# Fitting a nanobody to a mixed surface on cytochrome c

A surface that mixes polar and nonpolar groups poses an awkward problem. Its hydroxyls, backbone groups and charges give up water when a binder covers them, while its greasy patches need side chains of matching shape. This site, on a cytochrome c from Paenibacillus, set a short helical stretch rich in serine and threonine among arginines and hydrophobic loop residues. All structures and binding effects described here came from computation, and none was measured.

Target sequence, possibly one domain of the protein: MTGIVLIIAAVLTGCGSSTPLDGPEDVMRIYRTSCLSCHGTELQGRVGEQTNLQQVGNRLSEEDIRTRIEQGGDIMPDFKSKLKPEEIEALAAWLADKH

Starting nanobody: QVQLQESGGGLVQPGGSLRLSCAASGRIDNVLALSWFRQAPGKEREFVATANVKIDFTFYADSVQGRFTVSRDNAKNTVYLQMNSLKPEDTAVYYCAIILEEEGGPVKEYWGQGTQVTVSS

Computed backbone of the complex, before any changes:
């Protein structure tokens, strides 16, 4: 088998996940502590398909994402009293680029 | 390296209760999530419960809401799943999972080997 196949396998082993946490470190720290338990280490969702964030920018605007984080939803807690507004805005901006 | 060992499974009648334990060995300093999943024969593994340790929030699957409770004993490095009002549909192998942030920054997910719960009359 060619070295290209081995490289592809190495990429798969090095990146078994398809959506890395690639935002600013301060945003990633907030994601890990506040969001990861339900949304996963790779944005893949752990609680069902509705918790998958890998392409959330395709279905929600940045403002919609910000509002969702602030106010929560049926299964998601609100964060307006737990995170600063600028932290919520930074999370929303980062997530809005997920296509 | 962290190792997880579930225990407390068994055979129980409908309406009964069981308490599963998940004992962790090794360093579990910065735990991000404590979770339970289950897999019935011939089915995909499904979510049961996840606890976010940092914001003190626990979410349950609709099928177990109100009947199952996650708890933790930090002194014993142990996570529990209290299962009440058990139904035949709860029959499955139950898995404990922990996500933690190790020193140096990587996030790691660890799984136990599973414990069988059978609910049958």
């Amino acid at each position: 088998m060619t070295g290209i196949v081995l490289i592809i396998a190495a990429v798969l082993t090095g990146c078994g996940s398809s959506t890395p946490l690639d935002g600013p470190e301060d945003v990633m720290r907030i994601y890990r502590t506040s969001c990861l338990s339900c949304h996963g280490t790779e944005l893949q969702g752990r609680v069902g398909e509705q918790t998958n964030l890998q392409q959330v920018g395709n279905r929600l605007s940045e403002e919609d994402i910000r509002t969702r984080i602030e106010q929560g939803g049926d299964i998601m807690p609100d964060f307006k009293s737990k995170l600063k507004p600028e932290e919520i805005e930074a999370l929303a901006a980062w997530l809005a680029d997920k296509h | 390296q962290v190792q997880l060992q579930e225990s407390g499974g068994g055979l129980v009648q409908p309406g009964g209760s069981l308490r599963l334990s998940c004992a962790a060995s090794g360093r579990i300093d910065n735990v991000l999530a404590l979770s339970w999943f289950r897999q019935a024969p011939g089915k995909e593994r499904e979510f049961v419960a996840t606890a976010n340790v940092k914001i003190d929030f626990t979410f349950y699957a609709d099928s177990v809401q109100g009947r199952f409770t996650v708890s933790r004993d930090n002194a014993k490095n142990t996570v529990y799943l209290q299962m009440n009002s058990l139904k035949p549909e709860d029959t499955a192998v139950y898995y404990c999972a922990i996500i933690l942030e190790e020193e140096g920054g990587p996030v790691k997910e660890y799984w136990g080997q599973g414990t069988q719960v059978t609910v049958s009359s």

Numbering runs sequentially along each chain and follows no antibody scheme.

In the starting model, the binder's A33, T50, N52 and K54 met the target helix at T33 and S37. Its F47, I55, F57 and F59 covered the target's V47, I75, P77 and F79. In CDR3, binder E101 and E109 formed salt bridges with target R32 and R46, respectively. Each mutant was made from the best design so far, the current lead, and compared with it.

## CDR2 and the center of the site

When it came to I55L/F59I, predicted binding got better. Binder L55 kept the old isoleucine's contact with target F79 and also reached S34, while binder I59 stayed on target I75 but gave up V47. Binder N52 gained a hydrogen bond to the backbone of target S34. The reshaped side chains may have let CDR2 settle more closely, though neither edit was tested alone. This mutant became the current lead.

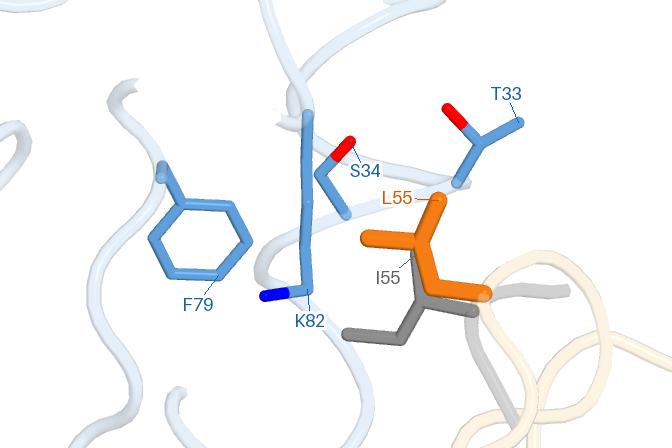
The I55L edit near target T33, S34, F79 and K82, with the old side chain gray, the new one orange and target residues blue. These views use one predicted model apiece and draw its polar contacts as dashes; only those that persist from model to model count as bonds in the text.

For T50H, predicted binding was much lower. The binder's threonine had hydrogen-bonded to target R46 and the backbone of S37. Histidine instead bonded to the backbone of target T33 and lay against S34, and the whole pose shifted, taking binder S35 and F37 away from target R46. The ring was probably too bulky for this central position, and it was discarded.

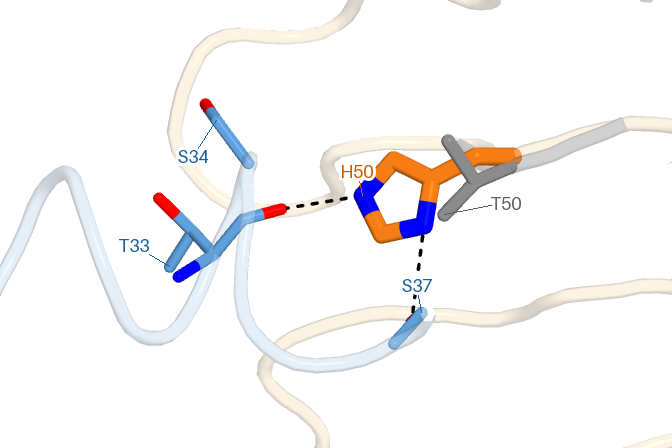
T50H with target T33, S34 and S37, the old binder overlaid on the new pose.

The short version for L32V/A33L/T50D: likely far worse binding. No reliable arrangement of the complex emerged, so the new contacts could not be read. Binder A33 had rested on target S37, where leucine may have lacked room, and an aspartate at binder position 50 would have been costly to bury. Either was a plausible cause, and all three edits were dropped.

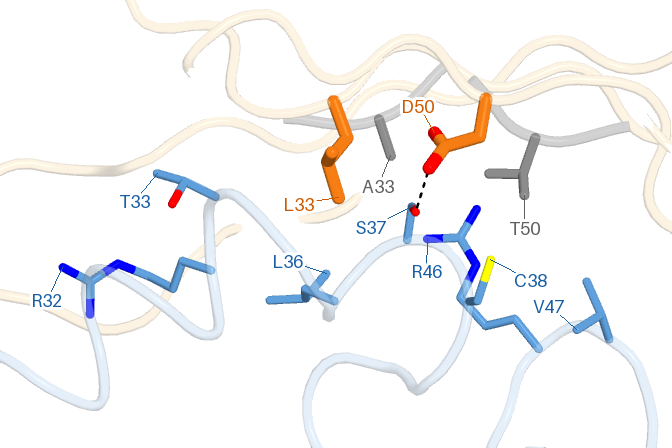
T50D and A33L among target R32, T33, L36, S37, C38, R46 and V47.

In the T50V/D56G/V107A mutant, the modelled association was stronger than in the current lead. Valine has nearly the shape of threonine without the hydroxyl, and binder V50 traded hydrogen bonds for nonpolar contact with target S37 and V47. Binder position 56 had no lasting contact before or after, and A107 merely grazed target L36 and T41, which V107 had pressed against along with R32. Binder L32 picked up target L36, and binder F47 reached target I75. The three edits were carried forward together, their separate shares unknown.

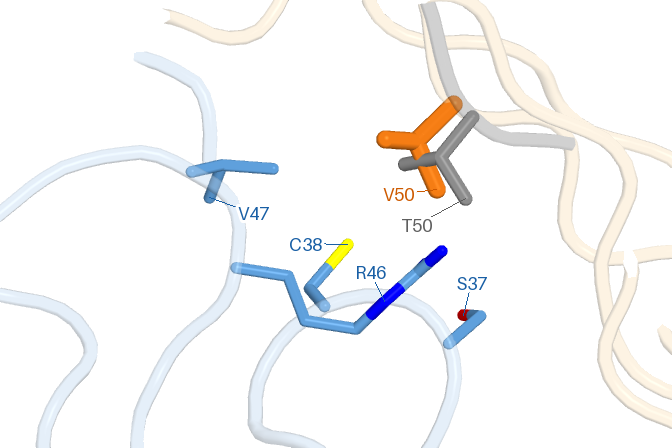
T50V beside target S37, C38, R46 and V47.

## The loops along the target helix

The predicted effect of L32I/L55F/A107H on affinity was strongly detrimental. Binder F55 added target K82 to its neighbors, and binder H107 lay against target R32, L36 and T41. However, binder I32 only brushed the helix, binder I99 lost target T41, and binder E101 lost its close packing with target R32. The larger side chains may have displaced useful neighbors even as they made contacts of their own. The current lead stayed.

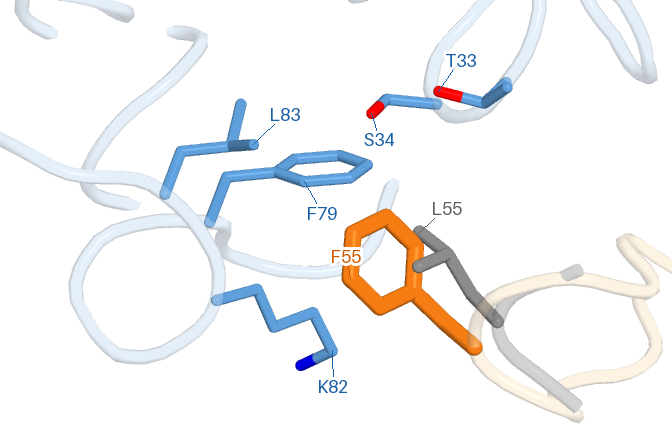
L55F near target T33, S34, F79, K82 and L83.

With L32E/S35Y/N52P, predicted binding got far worse, and no dependable pose was found. Previously, binder L32 had touched target L36, binder S35 had hydrogen-bonded to target R46, and binder N52 had bonded to target T33 and S37. The edits put charge at a greasy contact, a large ring in place of a small hydroxyl, and proline in place of an amide. Any of these could have been responsible, and none was kept.

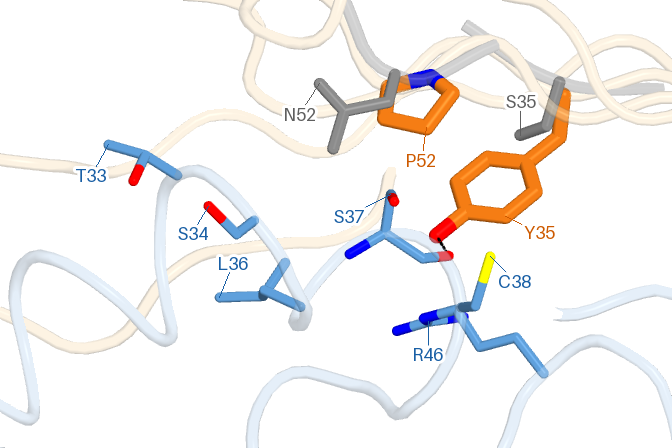
N52P and S35Y with target T33, S34, L36, S37, C38 and R46.

For K54P, predicted binding was higher. Proline sat against target T33 just as lysine had, and binder F47 actually lost target I75, so the contacts did not explain the gain. Proline restricts the backbone and may have held CDR2 in a suitable shape. The edit also removed a positive charge near an already basic site. This mutant became the current lead.

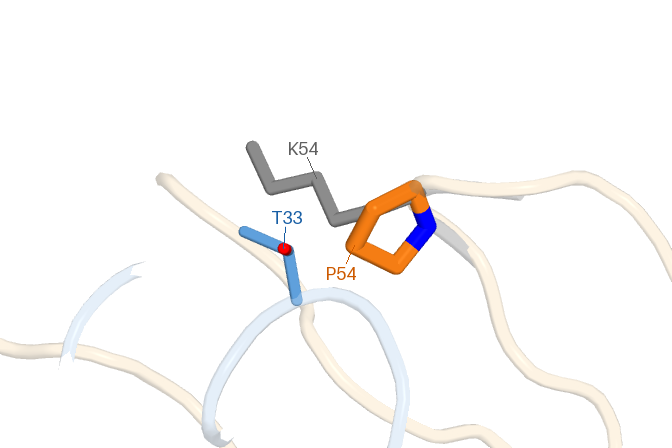
K54P next to target T33.

## Binder position 50, facing target S37 and V47

V50S came out as likely worse binding. Serine restored the hydrogen bonds to target R46 and the S37 backbone, but gave up valine's packing against target S37 and V47. Binder I59 also lost target V47, although binder F57 gained target F79. A buried hydrogen bond largely replaces one made to water, so these bonds probably repaid less than the lost packing cost. Valine stayed.

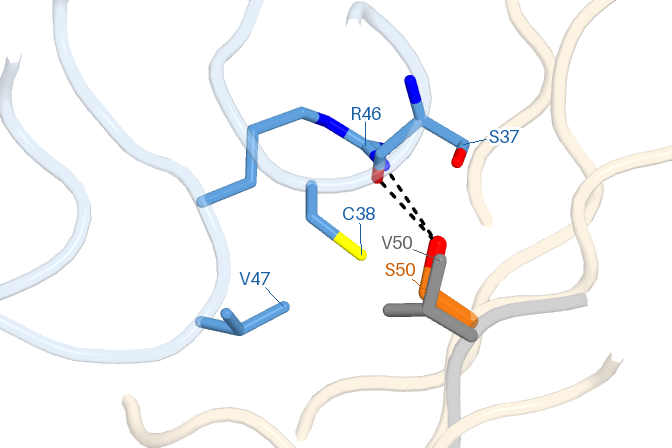
V50S beside target S37, C38, R46 and V47.

In the V50Q/A107H mutant, the modelled association was much weaker than in the current lead. Binder Q50 left target V47 and hydrogen-bonded to S37 and the backbone of T33 and S34, while binder H107 bonded to target T41. These bonds belonged to a different pose. The change recalled T50H and suggested that a large polar residue did not fit at 50, although A107H may have contributed. Both edits were discarded.

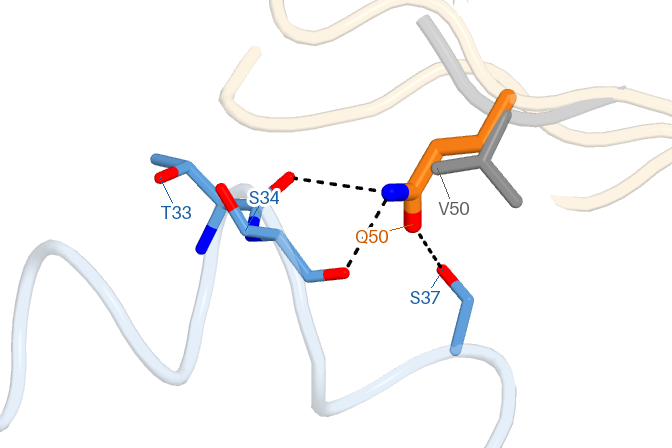
V50Q with target T33, S34 and S37, the old binder overlaid on the new pose.

The expected effect of V50T/P54K/L55I on affinity was detrimental. All three edits restored starting residues. Binder T50 again exchanged packing for hydrogen bonds, K54 stayed on target T33, and I55 touched target S34 but not F79. Binder I59 lost target C38 and V47. The result agreed with the earlier gains without separating their causes, and the current lead was retained.

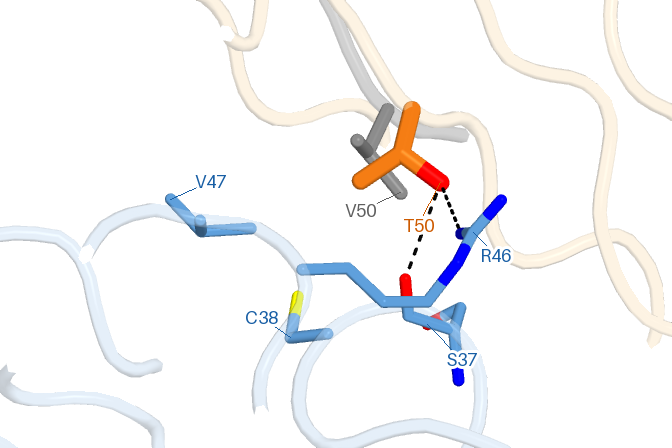
V50T beside target S37, C38, R46 and V47.

When it came to V50I, predicted binding stayed about where it was. Isoleucine kept contact with target S37 but not V47, while binder F47 regained target I75. The position apparently tolerated an extra carbon on a branched, nonpolar side chain, but drew no clear benefit from it. Valine remained.

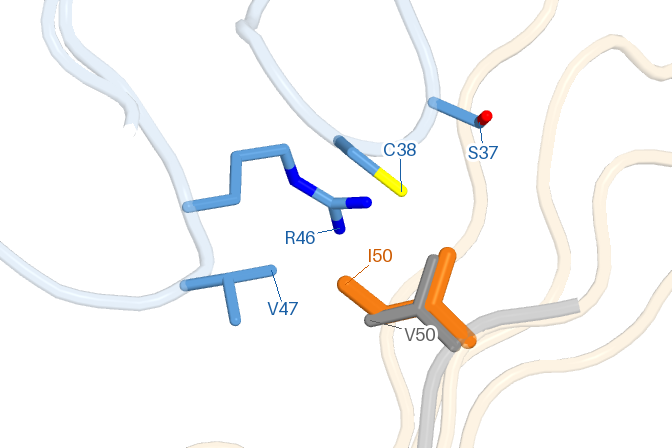
V50I beside target S37, C38, R46 and V47.

## Around target R32 and R46

For L32P/S35D/P106I, predicted binding was much lower. Binder D35 turned a hydrogen bond with target R46 into a salt bridge, but binder P32 only skimmed target R32 and L36, where leucine had nestled. Binder position 106 made no persistent contact either way, and binder I59 lost target C38 and V47. The new ion pair evidently could not rescue the combination, perhaps because binder E109 already supplied that arginine with a countercharge. The mutant was set aside.

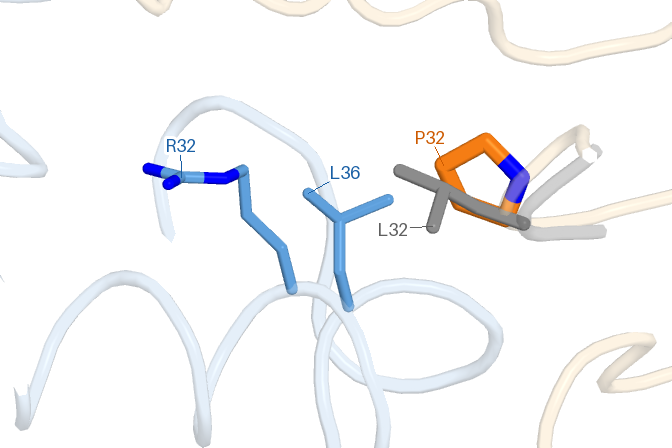
L32P near target R32 and L36.

The short version for E101D: likely no change. The shorter aspartate kept the binder's salt bridge with target R32 while losing glutamate's packing against it. This suggested that side-chain length mattered little here as long as the charges still met. The current lead kept E101.

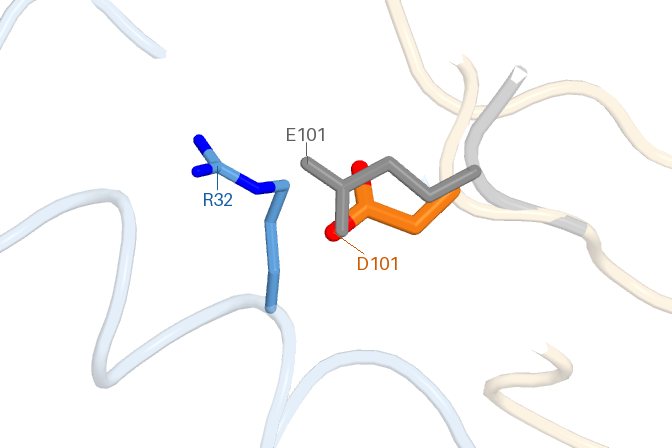
E101D facing target R32.

In the P54H/E109D mutant, the modelled association was weaker than in the current lead. Binder H54 still touched target T33, and binder D109 still paired with target R46, though binder I59 lost target I75. The direct contacts explained little. Losing proline's rigidity or shortening the acid's reach could each have mattered, and neither edit was adopted.

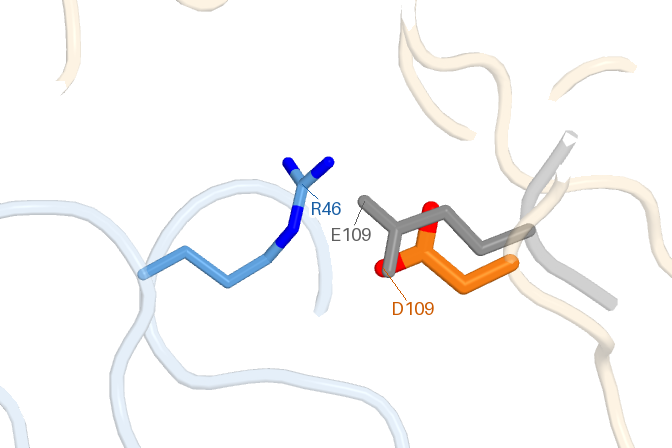
E109D facing target R46.

The predicted effect of L32G on affinity was detrimental. The binder's leucine had covered target L36 and R32, whereas glycine scarcely reached target S37. Binder F47 regained target I75, but that did not compensate. This single edit suggested that leucine's bulk was useful, although glycine may also have loosened CDR1. Leucine stayed.

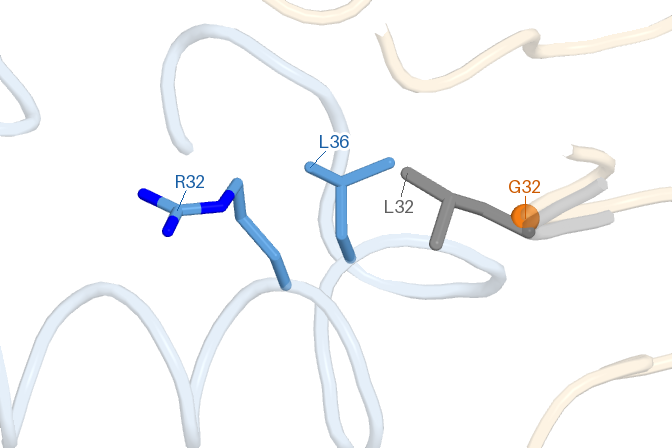
L32G near target R32 and L36.

## The polar face of the helix and the CDR3 edge

With N52I, predicted binding got worse. Isoleucine still lay against target S37 but could not reproduce asparagine's hydrogen bonds to that serine and the T33 backbone. The backbone of binder L32 gained a bond to target S37, while binder I59 lost target V47. Unlike position 50, this binder position seemed to need its polar group, and asparagine was retained.

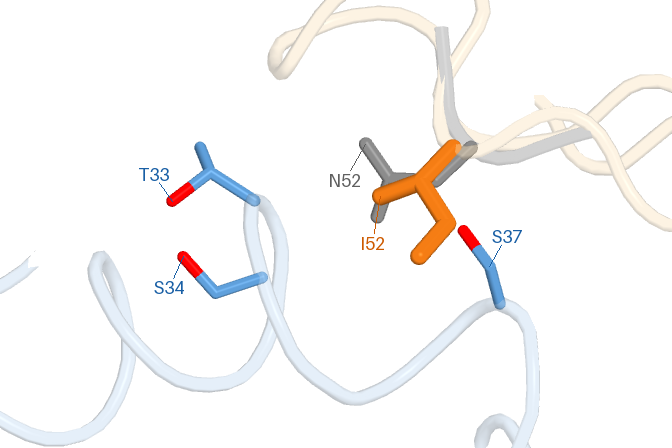
N52I with target T33, S34 and S37.

For P106S, predicted binding was essentially steady. Neither proline nor serine held a lasting contact with the target. The backbone of neighboring binder G105 gained a hydrogen bond to target R32, but with no clear benefit, perhaps because water competed well at this edge. The current lead was unchanged.

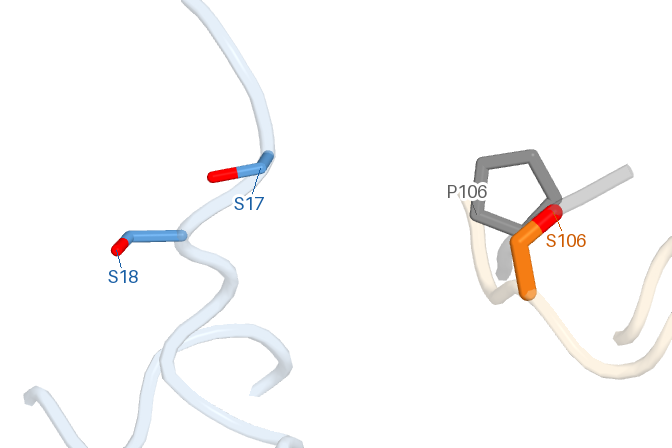
P106S with target S17 and S18.

V50T/N52D/P54I came out as likely far worse binding. Binder T50 bonded to target R46 but lost valine's packing, and binder I54 stayed on target T33. Binder D52 kept its bond to target S37 but not to the T33 backbone, consistent with a carboxylate's inability to donate hydrogen bonds. Binder L32 also lost target L36, and binder I59 lost target C38 and V47. The damage could not be assigned to one edit, and the mutant was discarded.

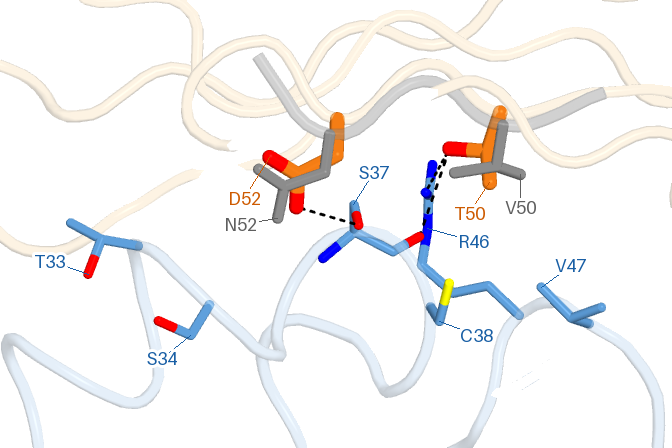
V50T and N52D among target T33, S34, S37, C38, R46 and V47.

## The interface as a whole

The best design carried T50V/K54P/I55L/D56G/F59I/V107A. It was predicted to bind far better than the starting nanobody, with a confidently modelled interface.

Final nanobody: QVQLQESGGGLVQPGGSLRLSCAASGRIDNVLALSWFRQAPGKEREFVAVANVPLGFTIYADSVQGRFTVSRDNAKNTVYLQMNSLKPEDTAVYYCAIILEEEGGPAKEYWGQGTQVTVSS

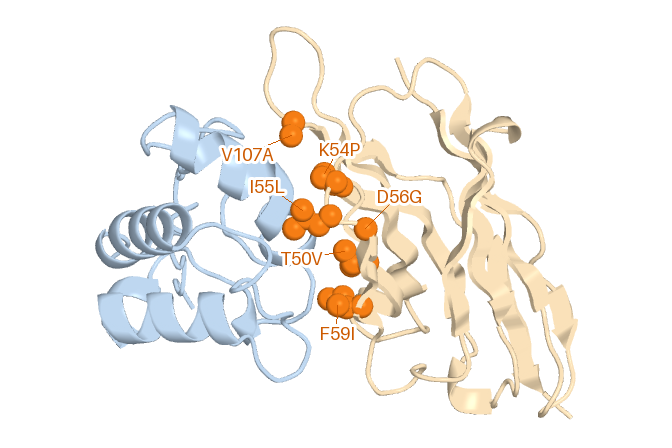
The final complex, with the target pale blue, the binder pale orange and side chains that differ from the start as orange spheres.

The predictions favored a compact, nonpolar side chain at binder position 50, valine or isoleucine, facing target S37. Close by, they favored asparagine at 52 to hydrogen-bond with the target helix, proline at 54 against target T33, and leucine at 32 over target R32 and L36. Binder L55, F57 and I59 covered the hydrophobic patch formed by target V47, I75, P77 and F79, though their individual contributions were not isolated.

The target's arginines remained paired with acids in the best design. Target R32 accepted either glutamate or aspartate at binder position 101, while target R46 met binder E109, supported by S35, F37 and I99. Binder position 106 tolerated serine as well as proline.

The predictions argued against polar or bulky replacements for binder V50, against stripping the side chain from L32, and against removing the amide of N52. Histidine at binder position 107 was also suspect, although it appeared only in combinations. Above all, they favored a close fit that preserved the pose, since added hydrogen bonds or salt bridges did not rescue mutants that disturbed the surrounding packing.